Shaping a nanobody against the polar surface of an N-acetyltransferase

A surface of charged side chains and exposed backbone is hard to bind, because every polar group that a binder buries gives up water and needs a new partner. This is the problem posed by one site on an N-acetyltransferase from Eubacteriales, approached here with a nanobody. Nothing is measured by assay; the structures and all effects on binding are model predictions.

Target sequence: MEWNVEENRLYSQEENGELIAEATFERKENGDININHVYVNPKMRGQSLADKTMKAMVDYLREEGCKATATCTYADSWFDKNKELCKDILSKYKEM

Starting nanobody: EVQLVESGGGLVQAGGSLRLSCVASGIISGLLGMAWYRQPPGNERDWVATIQRSGTYYADSVKGRFTVSRDNAKNTLYLQMNSLEPEDTATYYCWDQLNDIWGQGTLVTVSS

Computed backbone of the complex, before any changes:
């Protein structure tokens, strides 16, 4: 599964251009990222695509050297469940 | 294990320049996700600048005056501070956000 990164989104497509999954985000003044939405194509199977999307986001955050917050409900819950594995890229506080 | 050591602080007159260094030892991620913070006397630690793979970010109070750079061969992060003002007086810290490691700080005093 190939992931593409743009200024405000990380996504994967089929060869025909059909969107498989994406995370959208906004960049804060200090360079931290807030994940505001996760999309999975309803024609595709299940929770594994949303999980794969979050894992790709974590890889991107580490490569970029970013901290993250999430206003997206799915992403927020995912970070709570994976807190120990993600503590290097999670912002400790919502402020700043 | 990662250790950070800042240096280059000192006393300088307003309008002057200083270059701070942060030498990193141990395993680090190419000096990405590194930041400079400063703590003015009697105040909280304030964000100054961050370096990421795709760009560098600065607090409004230092934009155009301060520049972050890195030398990966020396594992050193720099903060070039120009046109210094008395309000820039603080202890300056470098931060490795991936490992949550802070240096011990270097004091910068800007006299009027």
């Amino acid at each position: 599964m190939e992931w593409n990164v743009e200024e405000n989104r990380l996504y994967s497509q089929e060869e025909n251009g059909e969107l498989i999954a994406e995370a959208t985000f906004e960049r804060k003044e200090n360079g931290d990222i807030n994940i505001n939405h996760v999309y999975v194509n309803p024609k595709m199977r299940g929770q594994s695509l949303a999980d794969k999307t979050m894992k790709a986001m974590v890889d991107y955050l580490r490569e970029e050297g970013c901290k993250a917050t999430a206003t997206c409900t799915y992403a927020d819950s995912w970070f709570d469940k994976n807190k120990e594995l993600c503590k290097d890229i999670l912002s400790k506080y919502k402020e700043m | 294990e990662v250790q950070l050591v800042e240096s280059g602080g000192g006393l300088v007159q307003a309008g002057g320049s200083l270059r701070l260094s942060c030498v990193a030892s141990g395993i680090i991620s190419g000096l990405l996700g590194m930041a400079w913070y400063r703590q003015p006397p009697g105040n909280e630690r304030d964000w100054v600048a961050t370096i990421q793979r795709s760009g560098t970010y600065y607090a409004d109070s230092v934009k155009g005056r301060f520049t972050v750079s890195r030398d990966n061969a020396k594992n050193t992060l720099y903060l070039q501070m120009n046109s210094l003002e008395p309000e820039d007086t603080a202890t300056y810290y470098c931060w490795d956000q991936l490992n949550d490691i802070w240096g011990q700080g270097t004091l910068v005093t800007v006299s009027s």

Numbering is sequential along each chain and follows no antibody scheme. Initially, the binder's CDR2 lies against the target's Arg27, Asn30, Gly31 and Glu64, while CDR3 reaches the target's Gly65, Lys67 and Lys92. Each step alters the running best, which at first is the starting nanobody.

The first step, histidine in place of Ser54 in CDR2, gives a large loss of predicted affinity. The serine hydrogen-bonds to the target's Glu64 through both backbone and side chain. The variant has no reliable pose, so the fate of those bonds is unknown.

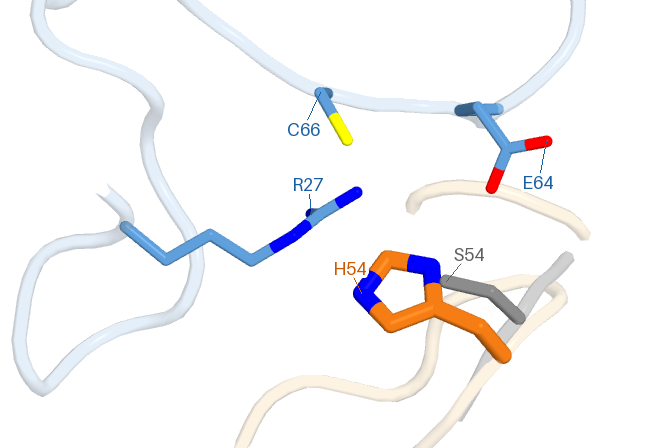
Histidine in place of Ser54 near the target's Arg27, Glu64 and Cys66, with the old side chain gray, the new one orange and target residues blue. Each close-up shows one of several predicted models, with close polar atoms joined by dashes; only those that persist from model to model count as bonds in the text.

Per the model, aspartate in place of Gln52 in CDR2 probably lowers affinity sharply. The glutamine hydrogen-bonds to the target's Arg27 and Gly31 backbone and rests against Gly31, Glu64 and Cys66. The variant cannot be placed with confidence, plausibly because aspartate is shorter, donates no side-chain hydrogen bond and brings negative charge toward Glu64.

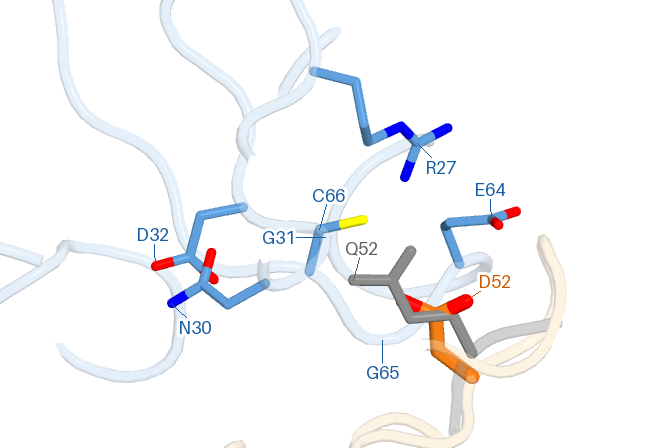
Aspartate in place of Gln52, laid onto the earlier pose, with the target's Arg27, Gly31, Glu64 and Cys66.

Next comes phenylalanine in place of Ser54, and predicted binding worsens greatly. No dependable pose emerges, but a phenyl ring cannot replace the hydroxyl's hydrogen bond to the target's Glu64, which may explain the loss.

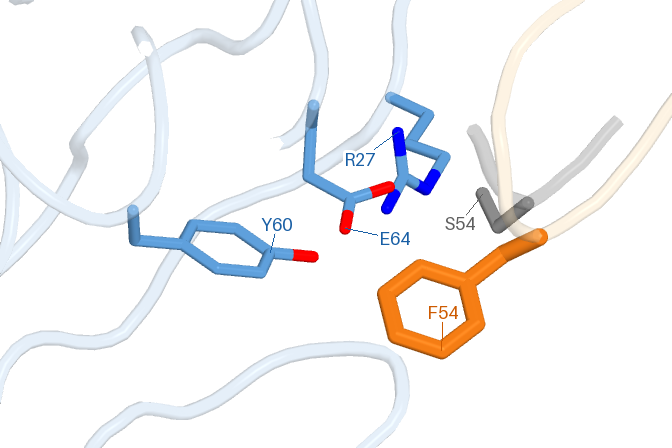
Phenylalanine in place of Ser54, with the target's Arg27, Tyr60 and Glu64.

Once asparagine is in place of Gly33, aspartate of Gly55 and leucine of Tyr57, the modelled interaction is severely undermined. The glycines only graze the target's Gly65 and Glu64 respectively, whereas the tyrosine covers its Arg27, Asn30 and Gly31. Crowding, charge repulsion or loss of the flat ring could each be responsible, and the pose is too uncertain to decide.

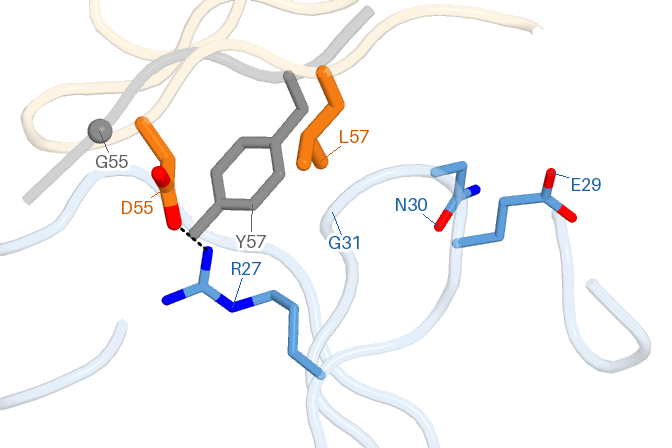
Leucine in place of Tyr57 and aspartate in place of Gly55, with the target's Arg27, Glu29, Asn30 and Gly31.

Phenylalanine in place of Tyr58 is predicted to be about neutral for binding. The tyrosine has no lasting contact and the phenylalanine merely brushes the target's Glu29, so the hydroxyl seems dispensable. The running best stays as it is.

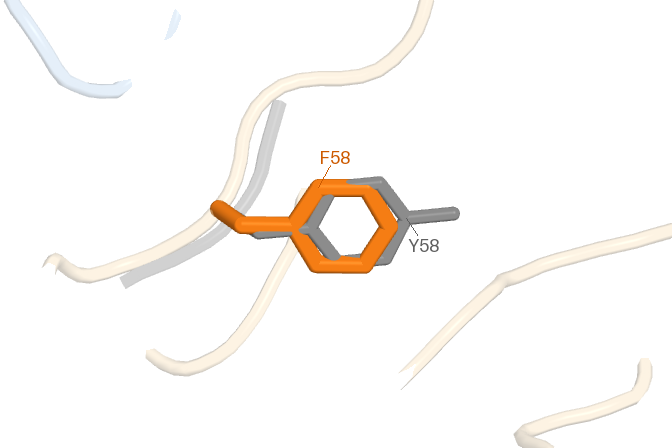
Phenylalanine in place of Tyr58, with no target residue near enough to draw.

Asparagine in place of Gly33, glutamine of Arg53, valine of Tyr57 and glycine of Leu98 together bring a steep fall in predicted affinity, with no trustworthy pose. Arg53 lies against the target's Glu64 and shares a backbone hydrogen bond with it; Leu98 lightly touches the target's Arg62 and Asp88. The step removes a positive charge beside an acid and again discards the ring at 57, though neither effect is isolated.

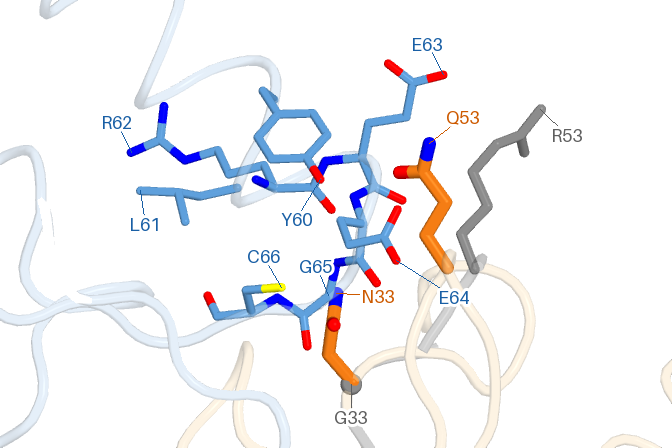
Glutamine in place of Arg53 and asparagine in place of Gly33, laid onto the earlier pose, with the target's Glu63, Glu64 and Gly65.

According to the model, histidine in place of Thr50, lysine of Arg53, aspartate of Ser54 and asparagine of Asp100 probably weaken binding greatly. The pose is unresolved. Aspartate at 54 would face the like charge of the target's Glu64, while asparagine at 100 cannot keep the salt bridge to its Lys92.

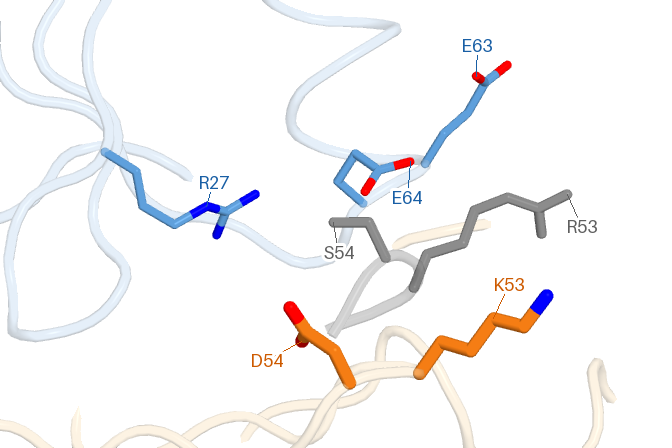
Lysine in place of Arg53 and aspartate in place of Ser54, with the target's Arg27, Glu63 and Glu64.

The following step puts glutamine in place of Leu32, arginine of Ser54 and aspartate of Gln97, and predicted binding worsens. Gln97, in CDR3, hydrogen-bonds to the target's Gly65 backbone and, through its own backbone, to Lys67. The new charges look complementary to the target's Glu64 and Lys67, yet no convincing pose forms, suggesting that charge matching alone is insufficient.

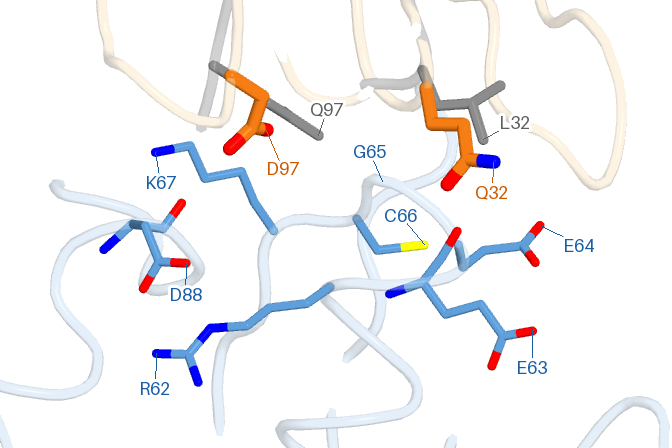
Aspartate in place of Gln97 and glutamine in place of Leu32, laid onto the earlier pose, with the target's Glu64, Gly65 and Lys67.

With tyrosine in place of Gln52, glycine of Ser54, serine of Gln97 and arginine of Leu98, the computed interaction is badly undermined and its geometry uncertain. Three hydrogen-bonding side chains are replaced at once, and the new arginine may sit unfavorably near the target's Arg62. No single change can be blamed.

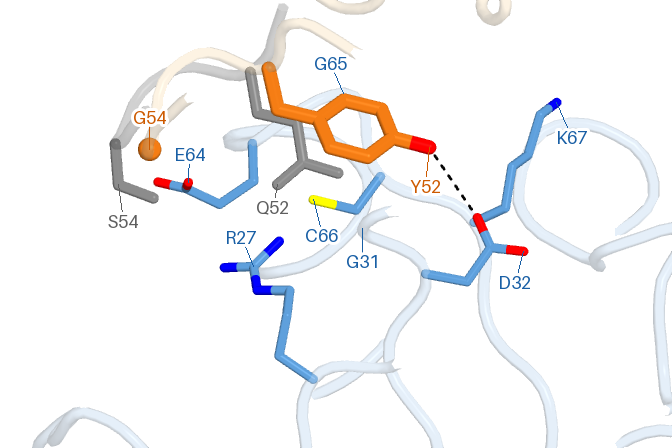
Tyrosine in place of Gln52 and glycine in place of Ser54, with the target's Arg27, Gly31 and Glu64.

Threonine in place of Gln97 is predicted to stabilize binding. It keeps the backbone hydrogen bond to the target's Lys67 but gives up glutamine's bond to Gly65 and its packing against Lys67. These contacts do not explain the gain, although a β-branched residue may hold the backbone in a suitable extended shape. This variant becomes the running best.

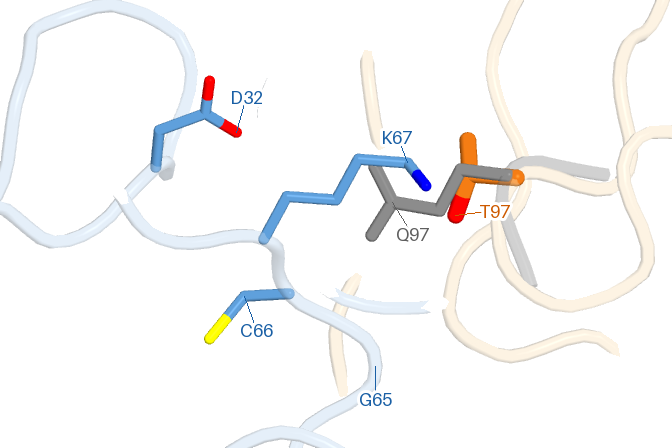
Threonine in place of Gln97, with the target's Asp32, Gly65, Cys66 and Lys67.

Leucine in place of Thr50, serine of Arg53 and proline of Leu98 yield a large drop in predicted affinity and no credible pose. In the running best, Arg53 forms a salt bridge with the target's Glu64 and a hydrogen bond to its Glu63 backbone. Serine cannot form that bridge, and proline may distort CDR3.

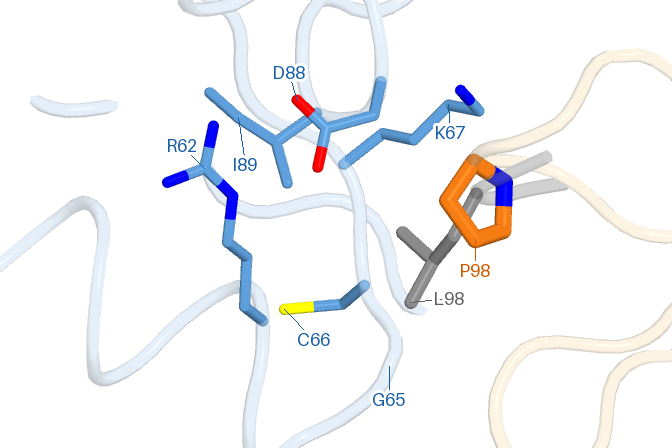
Proline in place of Leu98, laid onto the earlier pose, with the target's Arg62, Gly65, Asp88 and Ile89.

In the model, lysine in place of Tyr57, tryptophan of Thr97 and histidine of Leu98 probably cost a great deal of affinity. The variant finds no settled position. Lysine trades a ring for a positive charge near the target's Arg27, and tryptophan may be too bulky to preserve the backbone bond to its Lys67.

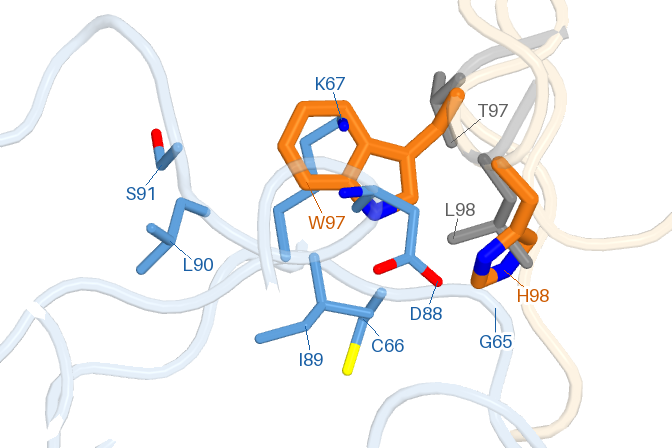
Tryptophan in place of Thr97 and histidine in place of Leu98, laid onto the earlier pose, with the target's Gly65, Lys67 and Ile89.

The next changes are serine in place of Gly30, isoleucine of Leu32 and phenylalanine of Tyr57, and predicted binding improves. Phe57 covers the target's Arg27, Asn30 and Gly31 as tyrosine does, so the ring appears sufficient. In CDR1, Ser30 makes no stable contact, while Ile32 skims the target's Glu64 and Gly65 as well as Glu63. These small differences leave the gain unassigned, and all three changes are carried forward.

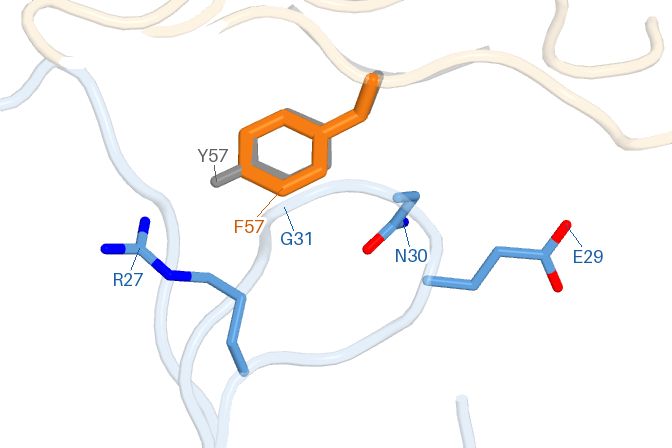
Phenylalanine in place of Tyr57, with the target's Arg27, Glu29, Asn30 and Gly31.

When histidine is put in place of Ser54 on this new running best, the modelled interaction is strongly undermined. Histidine hydrogen-bonds to the target's Glu64, but the backbone bond is lost, as is the packing of the binder's Gln52 against that glutamate. New contacts, from the binder's Tyr37 to the target's Tyr93 and from Arg53 to the target's Glu63 backbone, apparently fail to compensate.

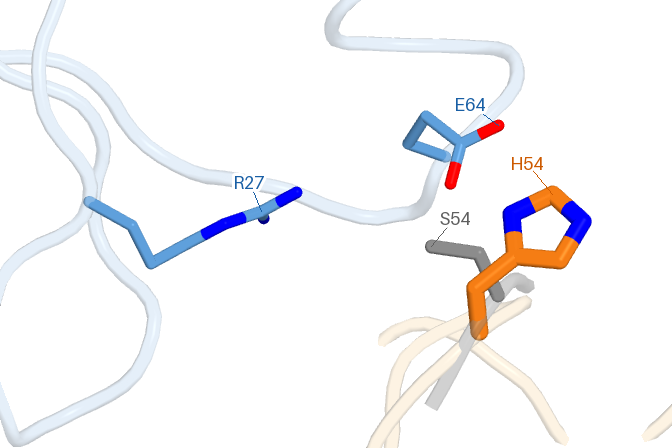
Histidine in place of Ser54, with the target's Arg27 and Glu64.

Valine in place of Thr50, phenylalanine of Gly55, asparagine of Thr97 and aspartate of Leu98 are predicted to be highly destabilizing for binding, and leave the pose in doubt. Thr50 now hydrogen-bonds to the target's Asn30 backbone, which valine's side chain cannot do. Aspartate at 98 would also bring a like charge toward the target's Asp88.

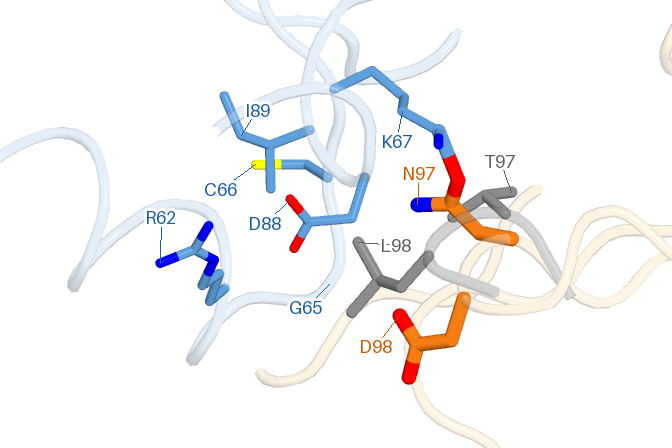
Asparagine in place of Thr97 and aspartate in place of Leu98, with the target's Arg62, Lys67, Asp88 and Ile89.

Tyrosine in place of Thr50, with glycine in place of both Tyr58 and Asp100, produces a large loss of predicted affinity. The nanobody adopts a different pose, in which Tyr50 hydrogen-bonds to the target's Glu18 and lies against its Asn41, Pro42 and Lys43. Neither glycine holds a contact, and the links to the target's Asn30 and Lys92 from positions 50 and 100 are gone. The large ring may not fit the original interface.

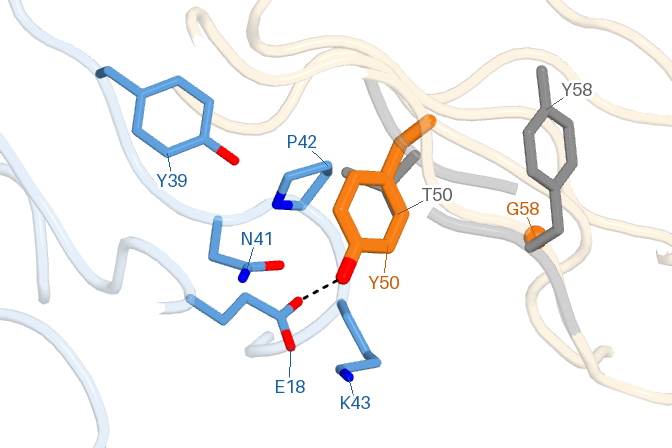
Tyrosine in place of Thr50 and glycine in place of Tyr58, the old binder laid onto the new pose, with the target's Glu18, Asn41, Pro42 and Lys43.

Per the model, histidine in place of Ser54, serine of Gly55, valine of Thr97 and arginine of Asn99 probably boost affinity. Here His54 keeps both hydrogen bonds to the target's Glu64 and also packs against it, while Ser55 grazes the target's Arg27 and Glu64. Val97 preserves threonine's contacts with the target's Lys67, and Arg99 has no persistent partner. The binder's Leu98 settles against the target's Gly65 and Ile89, and Arg53 gains a bond to the target's Glu63 backbone. Since histidine alone is harmful, its accommodation presumably depends on one or more of the accompanying changes. All four are kept.

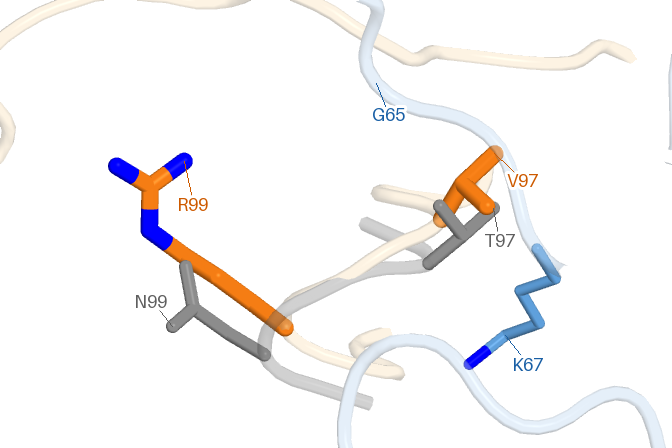
Valine in place of Thr97 and arginine in place of Asn99, with the target's Gly65 and Lys67.

This variant is the overall best, with a confidently modelled interface and far better predicted binding than the start. It carries Ser30, Ile32, His54, Ser55, Phe57, Val97 and Arg99.

Final nanobody: EVQLVESGGGLVQAGGSLRLSCVASGIISSLIGMAWYRQPPGNERDWVATIQRHSTFYADSVKGRFTVSRDNAKNTLYLQMNSLEPEDTATYYCWDVLRDIWGQGTLVTVSS

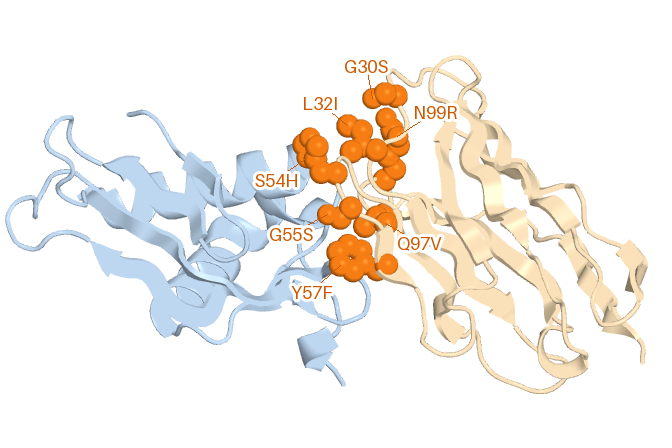
The final complex, with the target pale blue, the binder pale orange and side chains that differ from the start as orange spheres.

The predictions favor a CDR2 that satisfies the target's polar groups: Thr50 bonded to the Asn30 backbone, Gln52 to Arg27 and the Gly31 backbone, and Arg53 against Glu63 and Glu64. Binder position 54 appears to need both backbone and side-chain bonds to the target's Glu64, which serine supplies and histidine supplies only in a suitable context. An aromatic ring at 57, alongside framework Trp47, covers the target's loop around Asn30. In CDR3, the predictions favor Trp95 and a small β-branched residue at 97 against the target's Lys67, with Leu98 against its Ile89. They disfavor aspartate at 52 and phenylalanine at 54 and, on the weaker evidence of combined changes, bulk at 50 or 97, loss of the ring at 57 and replacement of Arg53 or Leu98.